Scientist: The target is a cohesin domain-containing protein from Chloroflexota.

Target sequence: MSQTDSQGSITVEITPVDLAAASATIAFEVSLNTHSVDLSMDLAAAATLTTDTGRSVAALTWDAPKGGHHVSGKLIFPALVDGTPLLEGASQLTLMLTGIDAPERRFAWDLPF

Starting minibinder: QSLMELIKETFEAVFEYLVEKGRERGKSEDEVRAEYAEHFEAYYELIMEAIKNGDDRKAIRILIAFPQSLLGQ

Co-folded model of the target and the binder:
């Protein structure tokens, strides 16, 4: 279920953690690995979660250690948008990172998991 | 106005709105409270964690997202 993107100097691996419909939030484990870049960025500022049903949310938090060449943490998003579950009726989920040593990185999953 | 007062006022305003919408659908205030309790707790915990860590900008970001997650119907 994990997805991997290697662009620029950073390899990003993203794995959904718990997508239970009753949760207020949706979490992903994210691992960043590099040989040359200090990994102190706030991924929450760069991350958007979008569905094929047209719903979209920005991340709430990036809960990770600061710095180093190998960082793992949790990226947390709202599970609801305008009172509707983000994932309701959706067949595909896309997580996009912008400006993380590449203009854009896309990670996609078919739903349900 | 302190950050804590803003948080309280925002949570109260969102709850009052949801109660009004729930009444339109025949729900009691207690039913609305039960329906949204986990959602309110989850956001409150994220906001308080940010404040505990001294990150008021993160707390405000989450506070802005809170009504956006619920308001629309």
């Amino acid at each position: 279920m994990s997805q991997t993107d290697s662009q620029g100097s950073i390899t990003v691996e993203i794995t959904p953690v718990d997508l239970a419909a009753a949760s207020a939030t949706i979490a992903f484990e994210v691992s960043l690995n590099t040989h040359s870049v200090d990994l102190s960025m706030d991924l929450a500022a760069a991350a958007t979660l979008t569905t094929d049903t047209g719903r979209s949310v920005a991340a709430l938090t990036w809960d990770a250690p600061k710095g180093g060449h190998h960082v793992s943490g949790k990226l947390i998003f709202p599970a609801l948008v305008d009172g509707t579950p983000l994932l309701e009726g959706a067949s595909q989920l896309t997580l996009m990172l912008t400006g993380i040593d590449a203009p854009e990185r896309r990670f996609a999953w078919d739903l349900p998991f | 106005q302190s950050l804590m007062e803003l948080i309280k006022e925002t949570f109260e305003a969102v709850f009052e709105y949801l109660v009004e919408k729930g009444r339109e659908r025949g729900k009691s205030e207690d039913e609305v409270r039960a329906e949204y309790a986990e959602h309110f707790e989850a956001y409150y915990e994220l906001i308080m964690e940010a404040i505990k860590n001294g990150d008021d900008r993160k707390a405000i970001r989450i506070l802005i997202a809170f009504p956006q997650s619920l308001l629309g119907q």

Colleague: All structures here are computed, so every effect on binding is a prediction, not a measurement.

Scientist: Is Arg25Glu in the binder good or bad for binding?

Colleague: Neither, by prediction. This helix 1 position makes no lasting contact with the target as arginine or glutamate, which probably explains why reversing the charge matters so little. The starting design remains the running best.

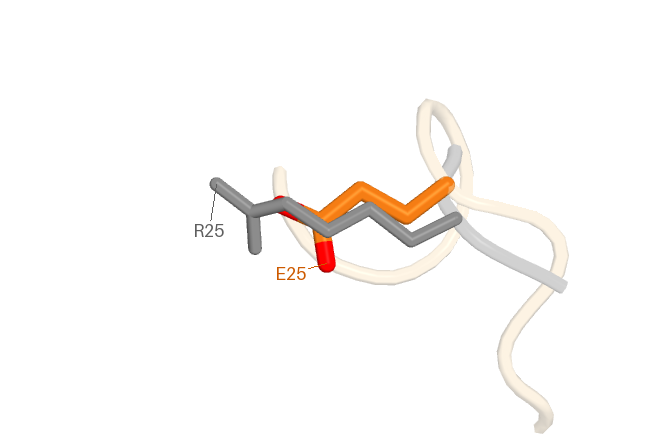
Arg25Glu, with no target residue near enough to draw; close-ups show old side chains in gray, new ones in orange and target residues in blue. Only one of the repeated predictions is pictured each time, with dashes for its possible hydrogen bonds; the text follows the consensus of the predictions, so the two can differ.

Scientist: Is the Arg61Ile + Leu71Tyr mutant an improvement or a regression over the running best?

Colleague: A predicted regression, so it is dropped. Arg61, in helix 3, forms a salt bridge with target Asp42, while the uncharged isoleucine finds no stable partner. Loop position 71 only grazes the target either way, and binder Arg25 gains a salt bridge with target Asp82. Losing the Asp42 pairing is the likely cost, though the two replacements aren't separated.

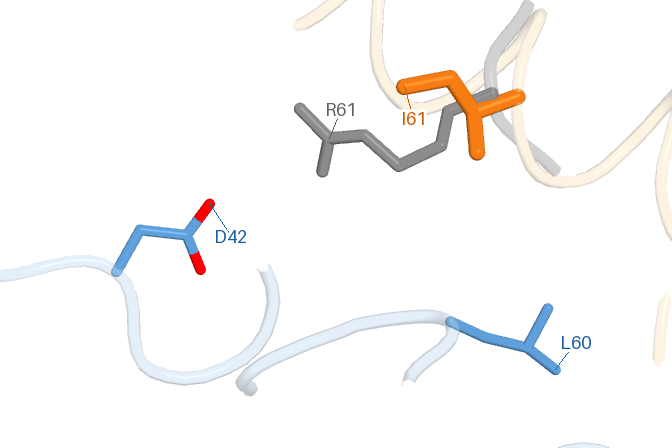
Arg61Ile, with target Asp42 and Leu60.

Scientist: Is Lys58Thr deleterious to binding?

Colleague: No, it is predicted to be highly advantageous, and it becomes the running best. In helix 3, Lys58 brushes target Thr61 and Trp62, and threonine just brushes Leu60 and Thr61. The gains come elsewhere: binder Arg61 and Ile62 now pack against target Leu60, and binder Ser69 hydrogen-bonds to the backbone of target Leu80. Perhaps removing the long, charged lysine lets the helix settle against the target's strand.

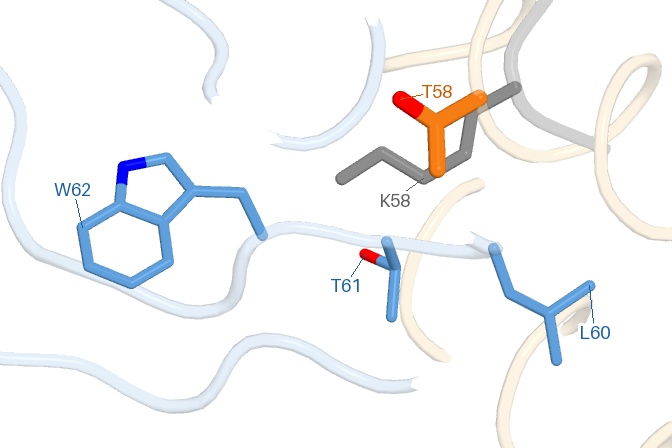
Lys58Thr, with target Leu60, Thr61 and Trp62.

Scientist: Suppose we introduce Tyr43Asp. What happens to binding?

Colleague: Predicted binding falls sharply, and we keep tyrosine. Its ring reaches from helix 2 to rest on target Leu60, whereas the mutant can't be placed on the target reliably. A short, charged aspartate is presumably a poor cover for that hydrophobic side chain.

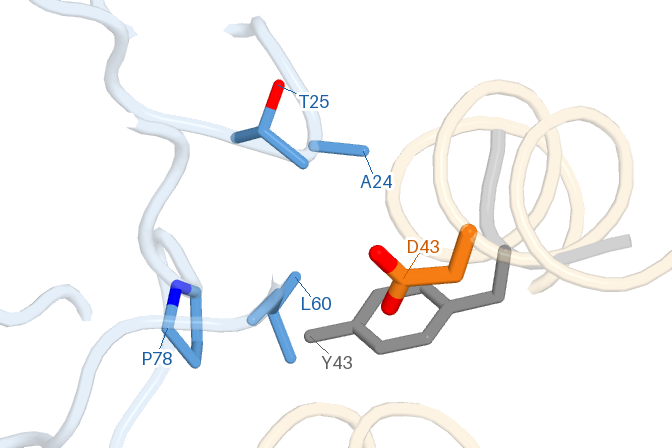
Tyr43Asp laid onto the earlier pose, with target Ala24, Thr25, Leu60 and Pro78.

Scientist: If the binder carried Ser69Ala, would it bind more strongly?

Colleague: Yes, it is expected to, and this is the new running best. Position 69, in helix 3, trades serine's hydrogen bond to the backbone of target Leu80 for packing against that leucine. Its backbone hydrogen bonds to target Asp82 and Gly83 persist. A small nonpolar group seems to suit this spot better than a hydroxyl, and alanine also favors helices.

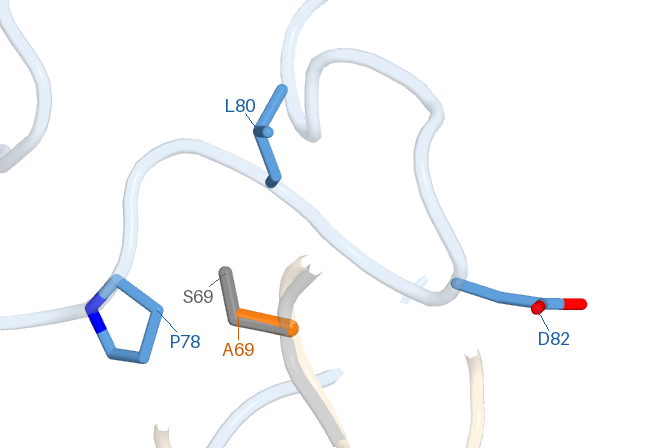
Ser69Ala, with target Pro78, Leu80 and Asp82.

Scientist: Is it a worse binder after Leu71Met?

Colleague: No, modeled binding is about the same, so leucine stays. It skims target Asp82 and Gly83 from the binder's terminal loop, and methionine skims only Asp82. There seems to be little contact to lose.

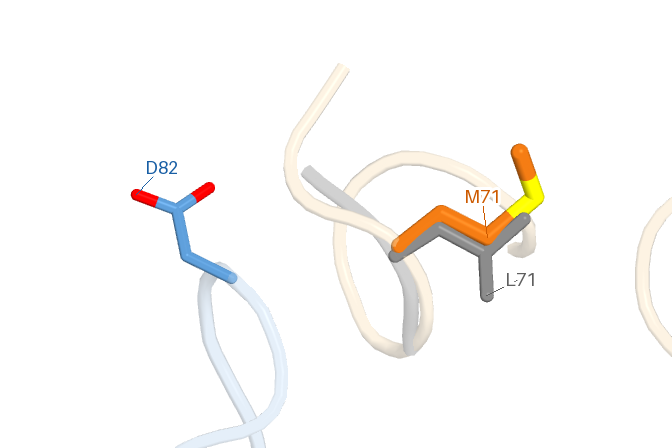
Leu71Met, with target Asp82.

Scientist: Good or bad for binding: Arg61His + Leu71Gln?

Colleague: Very bad, the predictions say, and neither is kept. The mutant has no dependable binding pose. Arg61 had both paired with target Asp42 and packed against Leu60, while Leu71 was peripheral. Histidine is shorter and mostly uncharged, so I suspect position 61, without being able to clear the glutamine.

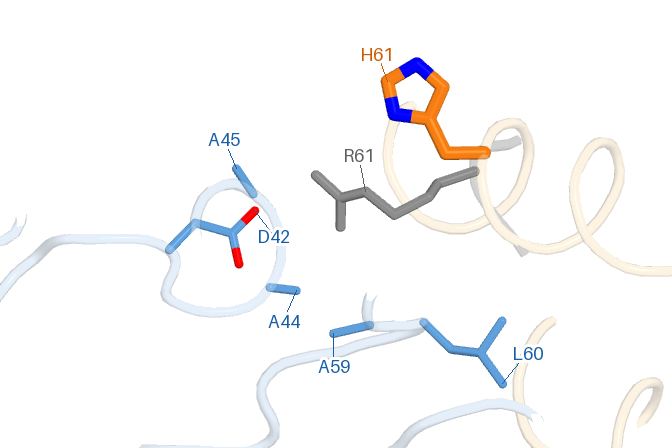
Arg61His laid onto the earlier pose, with target Asp42, Ala44, Ala45, Ala59 and Leu60.

Scientist: Does Gly72His improve on the running best or set it back?

Colleague: Neither; it is predicted to perform on par, and glycine stays. In the terminal loop, Gly72 uses its backbone to hydrogen-bond with target Asp82, while histidine bonds to that residue's backbone. One polar contact replaces another, apparently an even exchange.

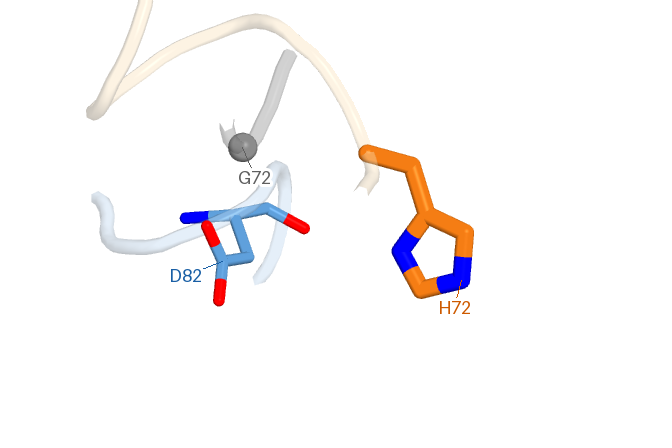
Gly72His, with the old binder laid onto the new pose beside target Asp82.

Scientist: Would Leu71Val harm binding?

Colleague: No, it is computed to be neutral and isn't adopted. Valine makes the same glancing contacts with target Asp82 and Gly83. Together with methionine, it suggests that this position tolerates different nonpolar shapes.

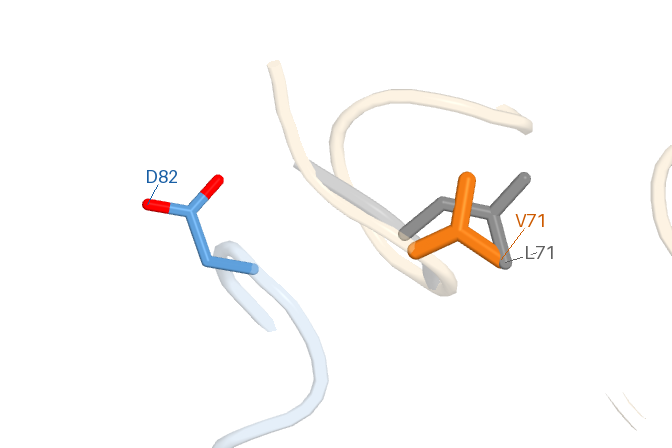
Leu71Val, with target Asp82.

Scientist: What happens to binding if we put in Ala69Met?

Colleague: It decreases greatly in the model, so alanine stays. Methionine retains the packing on target Leu80 and the backbone bonds to Asp82 and Gly83, but neighboring binder Leu70 loses its contact with Leu80. Further along, binder Arg57, Thr58 and Arg61 gain contacts with target Asp42, Thr61 and Leu60, respectively. The contacts alone don't explain so large a loss; the bulkier side chain may push the helix into a poorer fit.

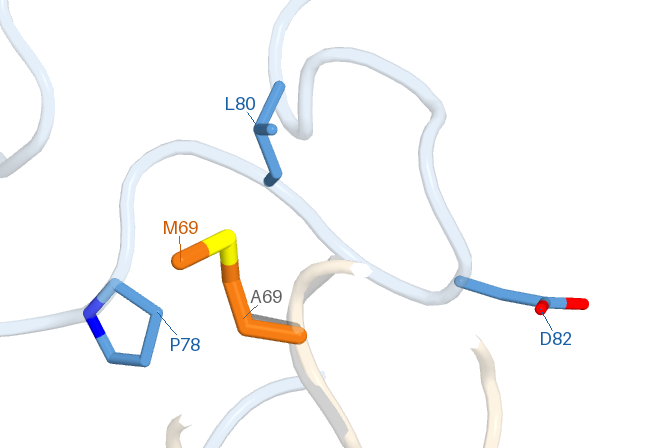
Ala69Met, with target Pro78, Leu80 and Asp82.

Scientist: Would binding get stronger with Ile62Val + Gly72Pro?

Colleague: Yes, by prediction, and both enter the running best. Valine, in helix 3, still packs against target Leu60. Proline gives up glycine's hydrogen bond and only brushes target Asp82. Meanwhile, binder Leu46 and Thr58 gain packing on target Thr61, and binder Arg61 on target Ala44. The smaller valine may allow a closer approach, or proline may stiffen the loop, but neither can be credited alone.

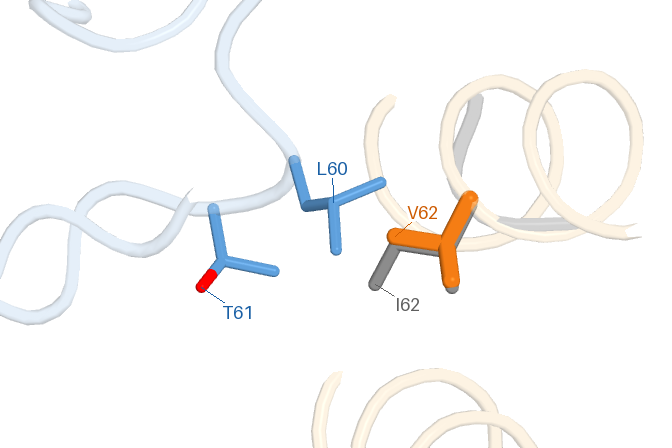
Ile62Val, with target Leu60 and Thr61.

Scientist: Does Asn53Glu leave it a worse binder?

Colleague: No, it is expected to bind about as well, and the running best is unchanged. Neither residue at this helix 2 position holds a contact with the target, so the added charge probably has nothing there to act on.

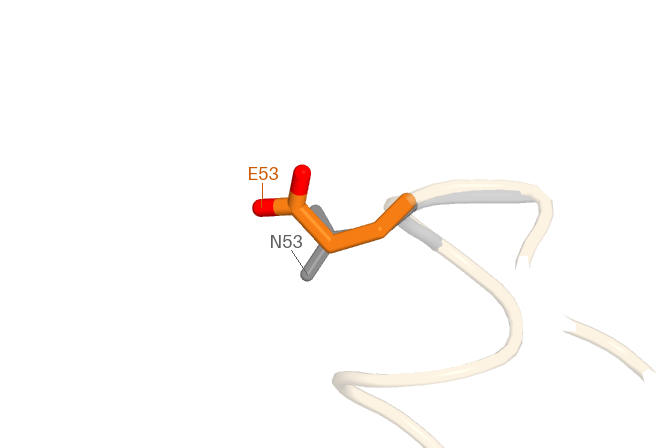
Asn53Glu, with no target residue near enough to draw.

Scientist: Is Glu38Asp + Arg61Leu good or bad?

Colleague: Very bad for predicted binding, so both are discarded. In helix 2, Glu38 grazes target Ala22, Ser23 and Ala24, and aspartate reaches only Ala24. Leucine at 61 loses arginine's salt bridge to target Asp42 and its packing on Ala44 and Leu60. Binder Leu46 and Thr58 also come away from target Thr61. Arginine's charged tip and long nonpolar stem both appear useful, although it is never replaced on its own.

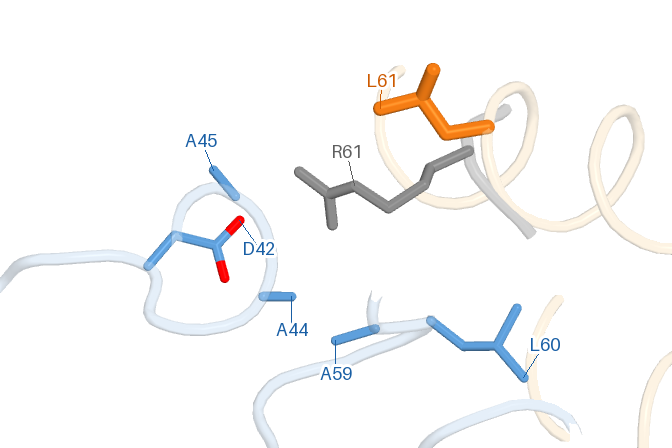
Arg61Leu, with target Asp42, Ala44, Ala45, Ala59 and Leu60.

Scientist: Improvement or regression: Leu46His + Val62Asn?

Colleague: A large predicted regression, and we keep neither. Leu46, in helix 2, sits against target Thr61, and Val62 against target Leu60. With both replaced, no convincing pose emerges. Polar groups probably cost too much to bury against this strand, though either replacement could be responsible.

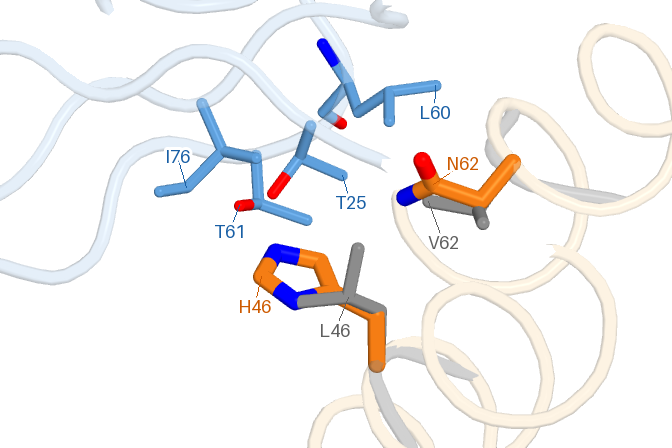
Leu46His + Val62Asn laid onto the earlier pose, with target Thr25, Leu60, Thr61 and Ile76.

Scientist: Is Gln68Ala + Gln73Leu deleterious?

Colleague: No, the pair is predicted to be neutral and isn't carried forward. Position 68, in helix 3, bonds to target Asp82 backbone to backbone, which alanine does as well. At the binder's tip, leucine packs against Asp82 where glutamine only brushed it, but a nonpolar contact with a charged residue may be worth little.

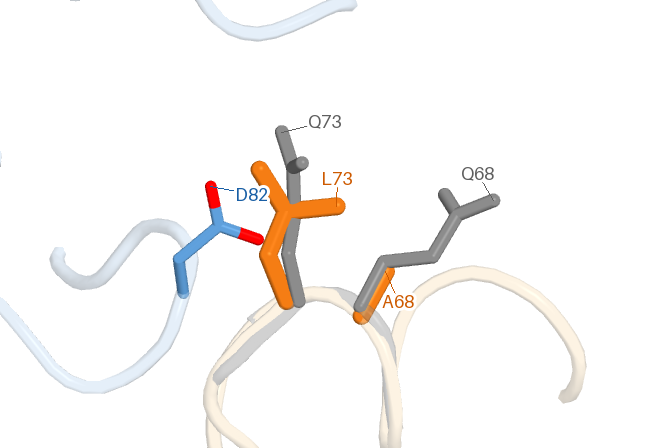
Gln68Ala + Gln73Leu, with target Asp82.

Scientist: And what does Glu38Tyr do to binding?

Colleague: Predicted binding stays put, and so does the running best. Tyrosine packs against the target's Ala22, Ser23 and Ala24 loop, which glutamate merely grazed. The contacts don't reveal why that brings no gain.

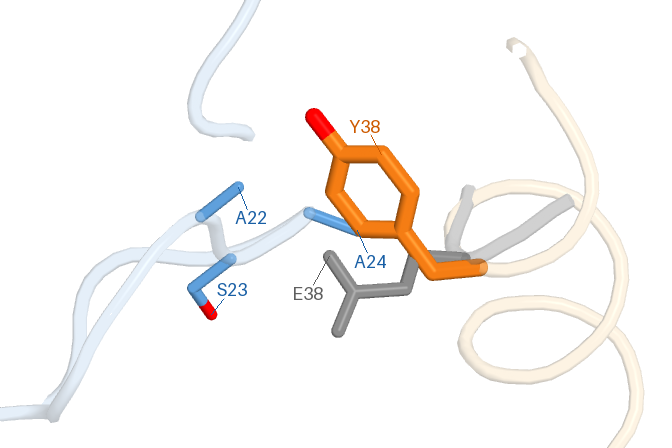
Glu38Tyr, with target Ala22, Ser23 and Ala24.

Scientist: Which design is best overall?

Colleague: The one carrying Lys58Thr + Ile62Val + Ser69Ala + Gly72Pro. It is predicted to bind far better than the start, with a confidently modeled interface.

Final sequence: QSLMELIKETFEAVFEYLVEKGRERGKSEDEVRAEYAEHFEAYYELIMEAIKNGDDRTAIRVLIAFPQALLPQ

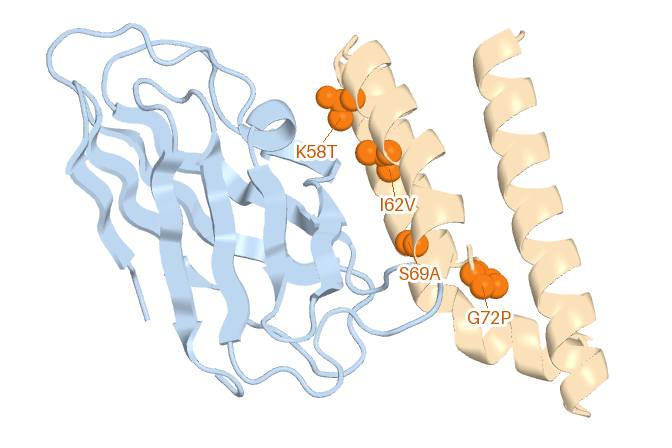
The final complex, with the target pale blue, the binder pale orange and side chains that differ from the start as orange spheres.

Scientist: So what does this target want from a binder?

Colleague: The predictions favor close, largely nonpolar packing from helices 2 and 3. Binder Tyr43 and Val62 cover target Leu60, while Leu46 and a compact Thr58 meet target Thr61. Binder Arg61 supplies a long, positive side chain that pairs with target Asp42 and lies against Ala44 and Leu60.

Around target Leu80, they favor a small alanine at binder position 69, with His39 and Leu70 packing alongside. Binder residues 68 and 69 hold the target's Asp82 and Gly83 loop through backbone hydrogen bonds.

They argue against lysine at 58, bulk at 69, aspartate at 43, making both 46 and 62 polar, and probably any loss of Arg61. Binder positions 25, 38, 53 and 71 tolerate the single replacements tried, with no predicted gain.